User: The target is a DUF1893 domain-containing protein from a Clostridiales bacterium: MRDLEIATERLKQSSHSLVIAKQGRILMSRQDGGIRPLFNTLSELGEDMRGSCVADKVIGKAAAALCVLGGVKGVYTPVMSRDAKGLLADNGIIHSTTLLVPGILNKDRSDLCPLEKLTADTDDYKDIYSIVKEFLGRPI
The starting nanobody is: QVQLQESGGGLVQAGGSLRLSCAVSGITFSKLVMYWYRQAPGKQRELVAIIAKKGATAYADSAKGRFTISRDNTKNTVYLQMDNLKPEDTAVYYCNANRRLTHYWGQGTQVTVSS

In silico complex, binder last:
Amino acid sequence: MRDLEIATERLKQSSHSLVIAKQGRILMSRQDGGIRPLFNTLSELGEDMRGSCVADKVIGKAAAALCVLGGVKGVYTPVMSRDAKGLLADNGIIHSTTLLVPGILNKDRSDLCPLEKLTADTDDYKDIYSIVKEFLGRPI
Amino acid sequence: QVQLQESGGGLVQAGGSLRLSCAVSGITFSKLVMYWYRQAPGKQRELVAIIAKKGATAYADSAKGRFTISRDNTKNTVYLQMDNLKPEDTAVYYCNANRRLTHYWGQGTQVTVSS
Repeated sequence: MRDLEIATERLKQSSHSLVIAKQGRILMSRQDGGIRPLFNTLSELGEDMRGSCVADKVIGKAAAALCVLGGVKGVYTPVMSRDAKGLLADNGIIHSTTLLVPGILNKDRSDLCPLEKLTADTDDYKDIYSIVKEFLGRPI
Repeated sequence: QVQLQESGGGLVQAGGSLRLSCAVSGITFSKLVMYWYRQAPGKQRELVAIIAKKGATAYADSAKGRFTISRDNTKNTVYLQMDNLKPEDTAVYYCNANRRLTHYWGQGTQVTVSS
């Protein structure tokens, strides 16, 4: 899959955390970590995201749900959670990873990341999207 | 039709406690993610707390350590326990449910914290 290869190779350049490719070109790339760049991309690209391929540094269940909602056809990440793999597979999205983990950990690796915990009991990707949206909108 | 009804607001002195309730009808409560928001005069509505279907929670920084969101699926009710209240907590508090990109809002309950 050419777009997936393009996105993957750009991601492997040291500064990128998210790359989206479609029709042989990069639609978007970001250097900021976390789920916020992918979340913002969903609204910024809208329908242009459909049929694209995504490479991201980490894909957990929340990020996988955003890819499903965006109509993504292929996903690469060096680190993927088991729930993310299941969600992508159930929705017919081609996926590849270097490391499959039980769940995405928080920054100090003491527990699952907050979004993994909030989404653990929810399989509907539209409900997961709403959790992500409200979680990202919370005041700090 | 879906209804969310908040109760338990009122006037309390600083340092006091209140427990808000939000009764939910017209939709399967056990499938909902529930939220509390607040809106102070002249400010934007802000998230206070989230509770997932089986009890995982997240809080705004202003609520951490003082507020506790909980749910009772047998009573179709979500709660917000507010302890060590401050004048800055004065606001209308709203409960919200979200299901498949649809938001359901309550009418709000006033919380007023006097110094």
How does it sit?

Expert: All structures and binding effects here are computed, not measured. Numbering runs sequentially along each chain, not by an antibody scheme. The binder's CDR1 meets the target's I131 and E134, CDR2 spans L118, D121 and F135, and CDR3 lies along D124 to E134. Framework residues reach E134 and the tail from R138.

User: The first step changes the binder's Y to I at position 35 and N to G at 98. Y35 rests against the target's E134, and N98 hydrogen-bonds to its S130. True or false: the binder no longer binds as well.

Expert: True, it is predicted to bind far less well, with no reliable pose. Either lost side chain could be responsible. The starting design remains the parent, meaning the best so far.

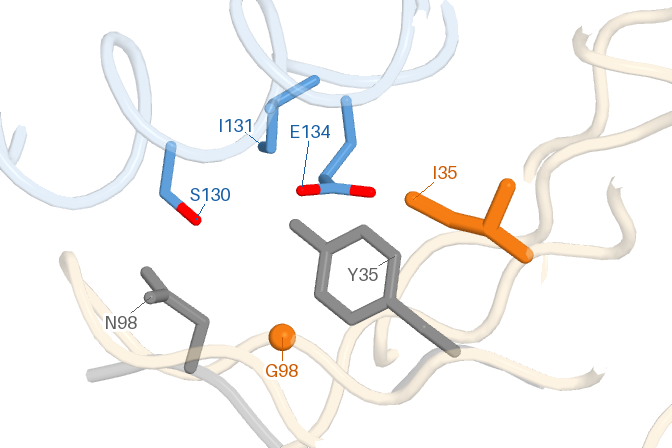
Y to I at 35 and N to G at 98 near S130, I131 and E134, with old side chains gray, new ones orange and target residues blue. Throughout, dashed lines are the polar contacts of just the one model drawn; the description keeps to bonds found in a majority of the models.

User: Briefly: N to D at position 98, R to L at 100, and binding? N98 bonds to S130; R100 salt-bridges D124 and bonds to D127 through its backbone.

Expert: The prediction is sharply impaired, with no dependable placement. Adding an acid and removing a base may suit this acidic patch poorly.

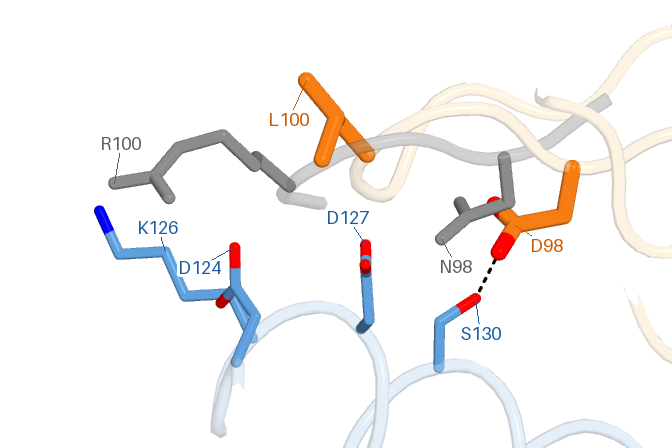
The replacements at 98 and 100 near the target's D124, D127 and S130.

User: Do Y to F at position 59, R to H at 100 and L to M at 101 weaken the interaction? Y59 grazes R138, R100 pairs with D124, and L101 lies against K126 and Y129.

Expert: No, the modelled interaction is essentially unaffected, so the parent stays. F59 still grazes R138, H100 hydrogen-bonds to D124 and keeps the backbone bond, and M101 additionally reaches L69. The salt bridge seems dispensable.

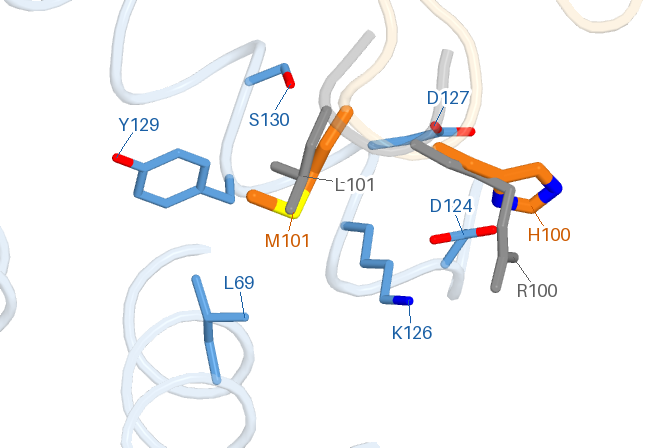
The replacements at 100 and 101 near the target's L69, D124 and Y129.

User: In CDR2, A52 skims L118 and D121, while K53 bonds to the D121 backbone. True or false: with A to S at position 52 and K to N at 53, binding falls off.

Expert: False; predicted binding improves, making this the parent. S52 settles against L118, and N53 keeps the D121 bond, although K54 loses its own. A snugger fit may help, but neither replacement is tested alone.

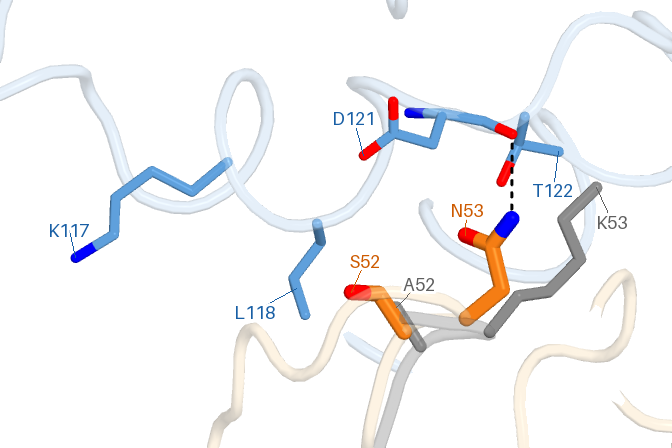
The replacements at 52 and 53 near the target's L118 and D121.

User: Briefly: A to F at position 58, N to Q at 98, and binding? A58 touches L118 and F135; N98 holds S130.

Expert: Computed binding is badly impaired. No convincing pose emerges, so there are no contacts to explain why.

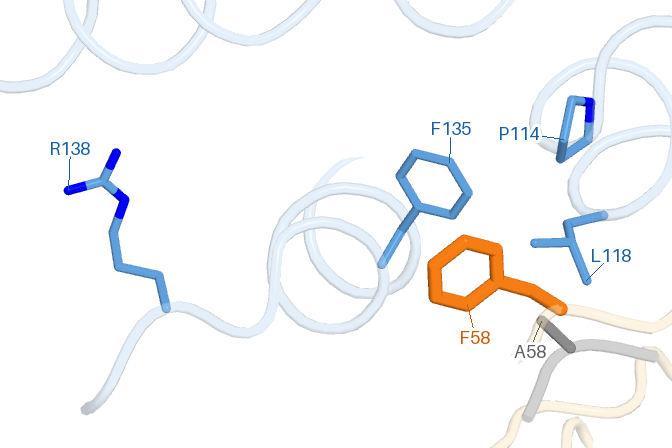
A to F at 58 near the target's L118 and F135.

User: Do I to R at position 50 and R to N at 100 weaken the interaction? I50 lies against E134; R100 engages D124 and D127.

Expert: Yes, greatly in the prediction, which finds no settled pose. A long, charged side chain at 50 may fit poorly, though the two effects cannot be separated.

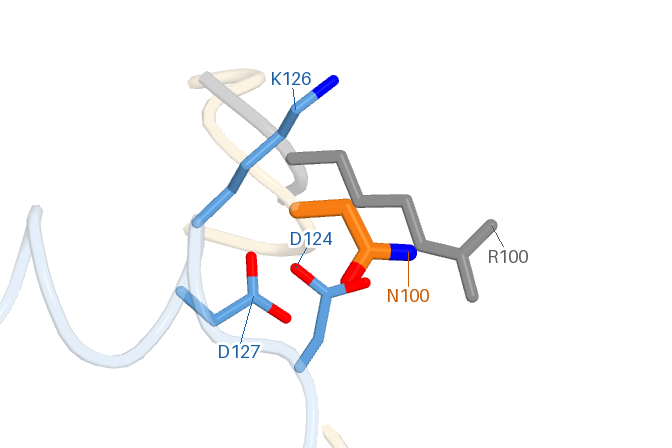
R to N at 100, overlaid on the parent's pose near the target's D124 and D127.

User: CDR1's V33 touches I131, and R100 still pairs with D124. True or false: with V to T at position 33 and R to G at 100, the binder binds less well.

Expert: True, predicted binding drops. T33 still meets I131, and the G100 backbone bonds to D127 and S130, but N53 lets go of D121. That loss, or polar threonine against hydrophobic I131, may be the cost.

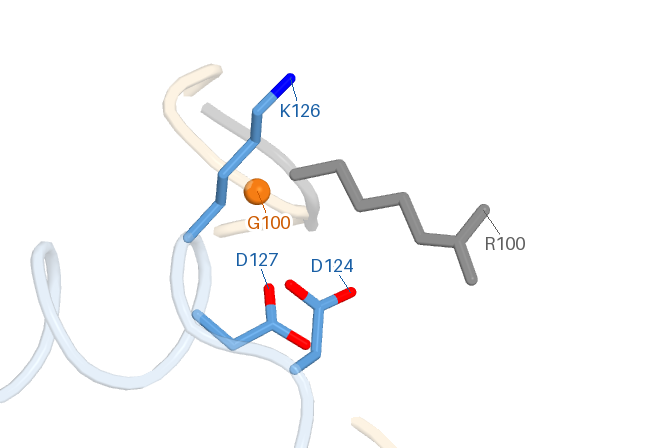
R to G at 100 near the target's D124 and D127.

User: Briefly: A to F at position 58, R to K at 100, and binding? A58 meets L118 and F135; R100 meets D124 and D127.

Expert: The pair improves modelled binding and is carried forward. F58 lies on L118 and F135, plausibly covering more hydrophobic surface than alanine. K100 keeps the backbone bond to D127 without the salt bridge. The gain comes despite lost contacts with the target's tail and a lost N53 hydrogen bond.

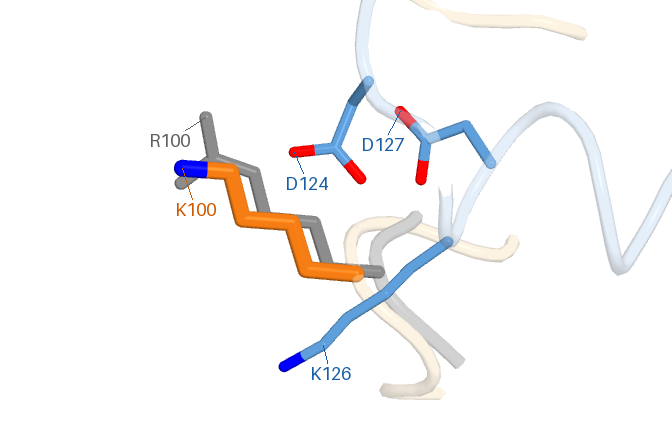
R to K at 100 near the target's D124 and D127.

User: Do N to K at position 53, N to Q at 98 and K to G at 100 weaken the interaction? N53 now only brushes D121 and T122, N98 bonds to S130, and K100 touches D124 and D127.

Expert: No, the predicted interaction tightens, giving a new parent. K53 bonds to D121 and T122 and salt-bridges D127. Q98 reaches D127 too, the G100 backbone bonds to D127 and S130, and the tail contacts return. Q98 and G100 each appear in earlier losing steps, so their value probably depends on their neighbours.

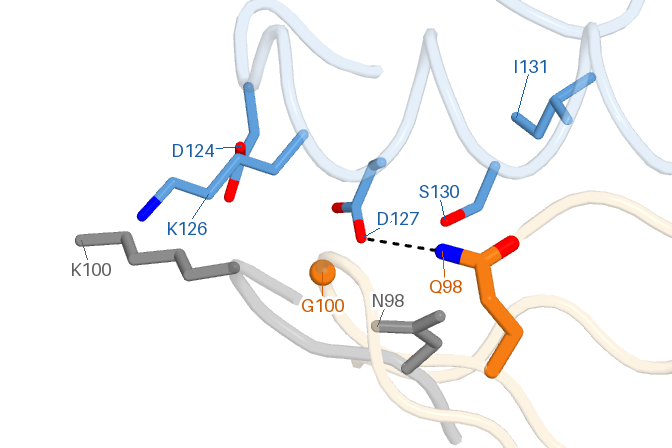
The replacements at 98 and 100 near the target's D127 and S130.

User: Y35 rests on E134, F58 covers P114, L118, F135 and R138, and R99 grazes D127. True or false: with Y to P at position 35, F to V at 58 and R to F at 99, binding suffers.

Expert: True, heavily in the model, which yields no trustworthy pose. Proline may distort the strand at 35, and valine offers less surface at 58.

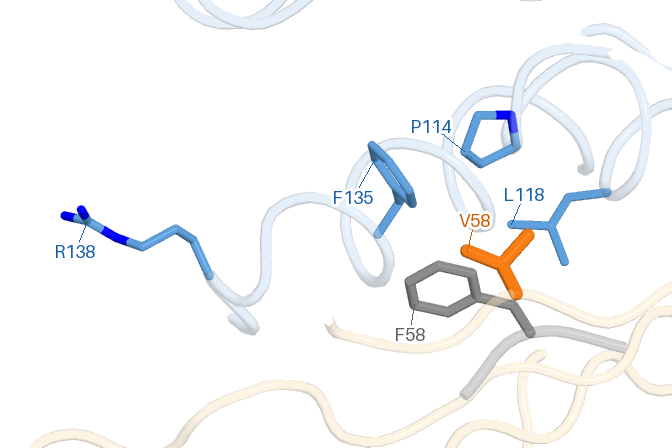
F to V at 58 near the target's P114, L118, F135 and R138.

User: Briefly: K to R at position 53, A to Y at 56, and binding? K53 links D121, T122 and D127; A56 skims K117 and L118.

Expert: They impair predicted binding. Y56 leans on K117, while R53 turns to D121, abandoning T122 and D127. Keeping the charge apparently does not preserve the network.

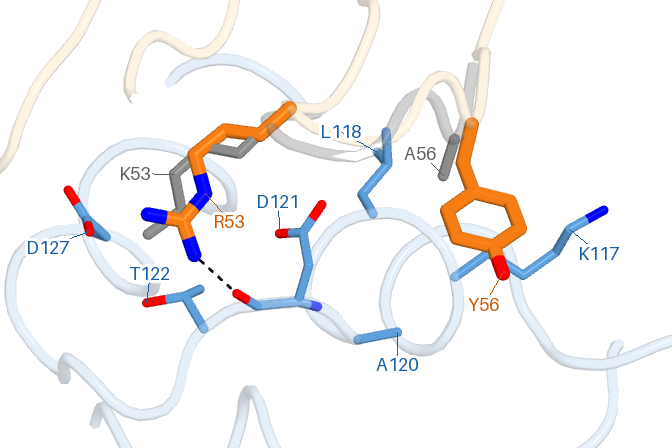
The replacements at 53 and 56 near the target's K117, D121, T122 and D127.

User: Do Y to N at position 35 and Q to W at 98 weaken the interaction? Y35 touches E134; Q98 touches D127 and S130.

Expert: Yes, the computed interaction is much weaker. The binder sits differently, with N35 bonding to K117 and W98 against P114, K117 and L118. Tryptophan may be too bulky for glutamine's polar spot.

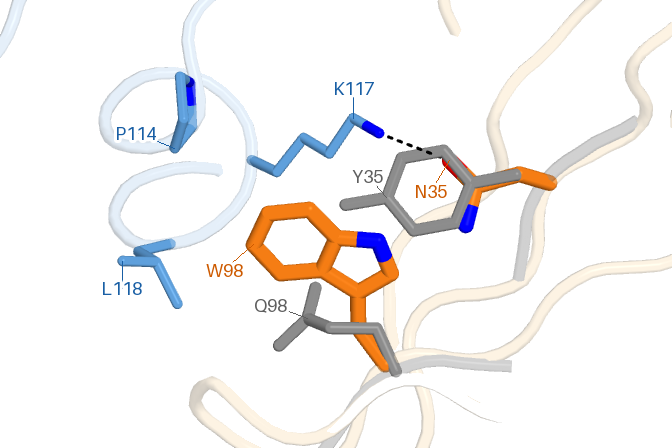
The replacements at 35 and 98 near the target's P114, K117 and L118, with the parent overlaid on the variant.

User: V33 meets I131, G100 bonds to D127 and S130, and H103 touches E134. True or false: with V to L at position 33, G to Y at 100 and H to Y at 103, binding declines.

Expert: True, steeply in the prediction, and the pose changes. L33 moves to A120 and D121, Y100 to D121 and T122, and Y103 to the K117 backbone. Together, the larger side chains may crowd the original fit.

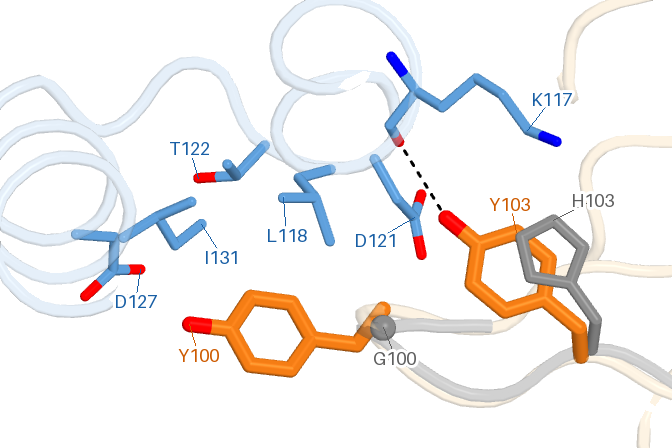
The replacements at 100 and 103 near the target's K117, D121 and T122, with the parent overlaid on the variant.

User: Briefly: V to T at position 33, F to D at 58, and binding? V33 touches I131; F58 spans P114, L118, F135 and R138.

Expert: Modelled binding is impaired. T33 hardly reaches I131, and D58 salt-bridges R138 but leaves P114 and F135. The charge pair seemingly cannot repay the lost hydrophobic contact.

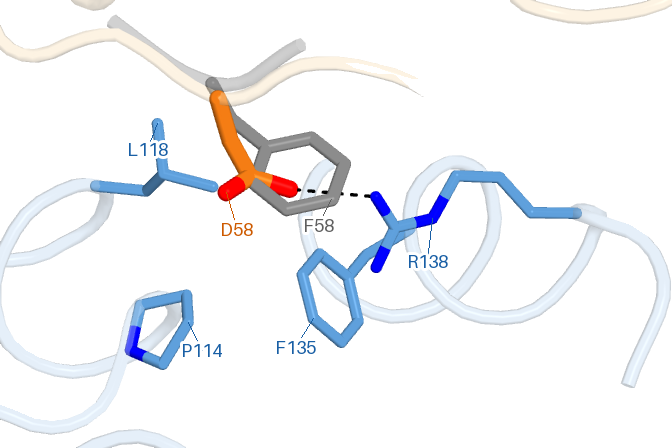
F to D at 58 near the target's P114, L118, F135 and R138.

User: Do Y to L at position 35, F to L at 58 and Q to T at 98 weaken the interaction? Y35 rests on E134, F58 covers the patch around L118, and Q98 bonds to D127.

Expert: Yes, predicted binding is far weaker. L35 still meets E134, but L58 keeps only L118 and F135, and T98 loses D127. These smaller side chains probably lack reach.

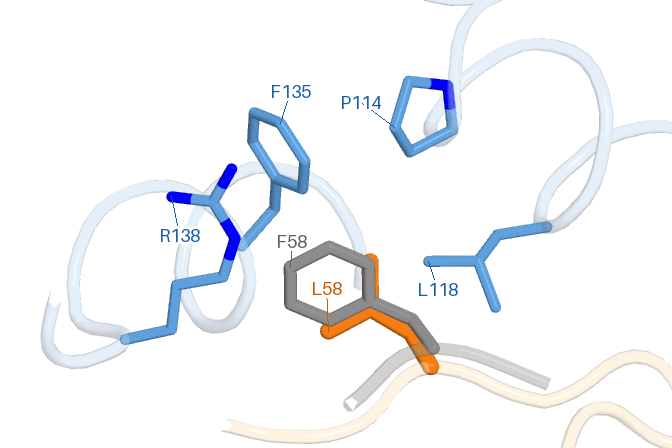
F to L at 58 near the target's L118 and F135.

User: Y35 touches E134, and L101 touches K126 and Y129. True or false: with Y to Q at position 35 and L to R at 101, the binder binds less well.

Expert: True, far less well by computation, without a credible pose. Arginine may be repelled by K126, and the ring at 35 is missing again.

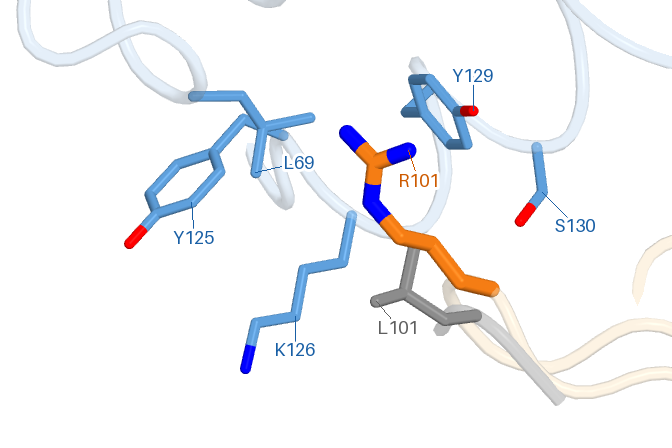
L to R at 101, overlaid on the parent's pose near the target's K126 and Y129.

User: Briefly: K to R at position 53, K to M at 54, and binding? K53 links D121, T122 and D127; K54 lies on D121 and bonds to it through its backbone.

Expert: Predicted binding is severely impaired, with no firm placement. R53 costs less in its earlier pairing, so losing a positive charge beside D121 may contribute.

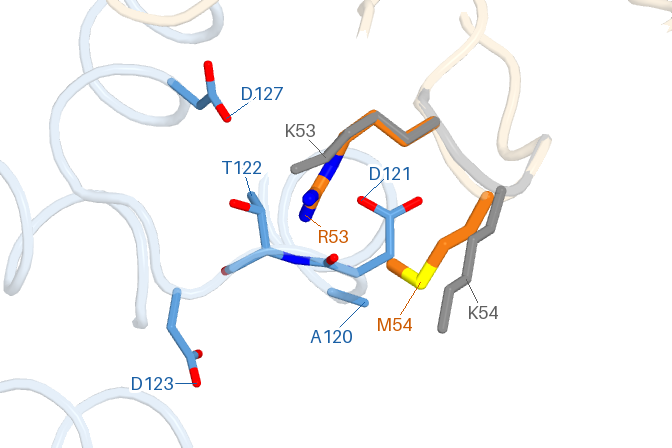
The replacements at 53 and 54, overlaid on the parent's pose near the target's D121 and D127.

User: Do K to N at position 53 and K to Y at 54 weaken the interaction? Both lysines hold D121, and K53 also reaches T122 and D127.

Expert: Yes, drastically in the model, leaving no reliable pose. Earlier parents tolerate N53, which casts suspicion on replacing K54, or on removing both charges together.

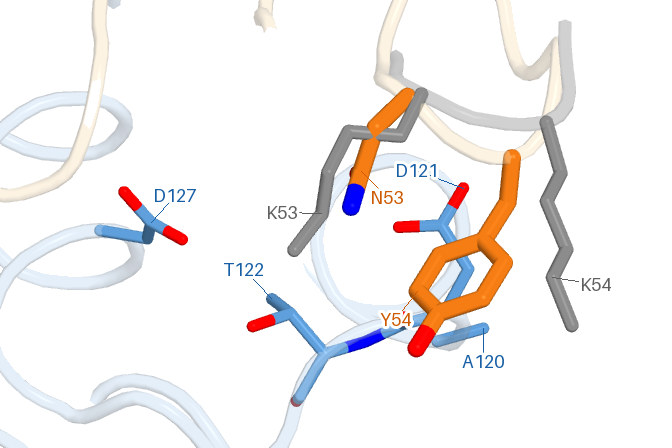
The replacements at 53 and 54, overlaid on the parent's pose near the target's D121 and T122.

User: Which design is best overall, and what does this target want?

Expert: The ninth step's design is best: QVQLQESGGGLVQAGGSLRLSCAVSGITFSKLVMYWYRQAPGKQRELVAIISKKGATFYADSAKGRFTISRDNTKNTVYLQMDNLKPEDTAVYYCNAQRGLTHYWGQGTQVTVSS

It differs from the start at S52, F58, Q98 and G100, with K53 restored. Its predicted binding is far better, and its interface is modelled with confidence.

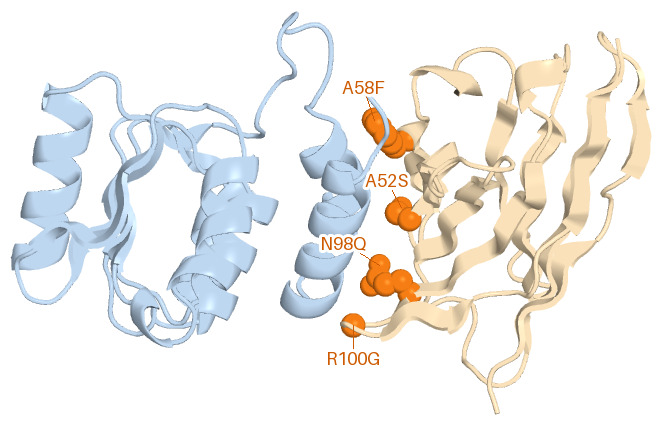
The final complex, with the target pale blue, the binder pale orange and side chains differing from the start as orange spheres.

The predictions favor a binder with phenylalanine at 58 over the target's P114, L118 and F135, valine at 33 against I131, and an uncharged, hydrophobic residue at 101 beside Y129. They favor S52, K53 and K54 around the target's acidic D121, with K53 also reaching T122 and D127. In CDR3, Q98 and the G100 backbone work together on D127 and S130. The binder's Y35, Y37 and H103 surround E134, while its framework rests on the tail.

They disfavor replacing Y35 or K54, shrinking F58, arginine at 50, 53 or 101, and large rings at 98 or 100. Since every step combines replacements, these preferences are inferred rather than isolated.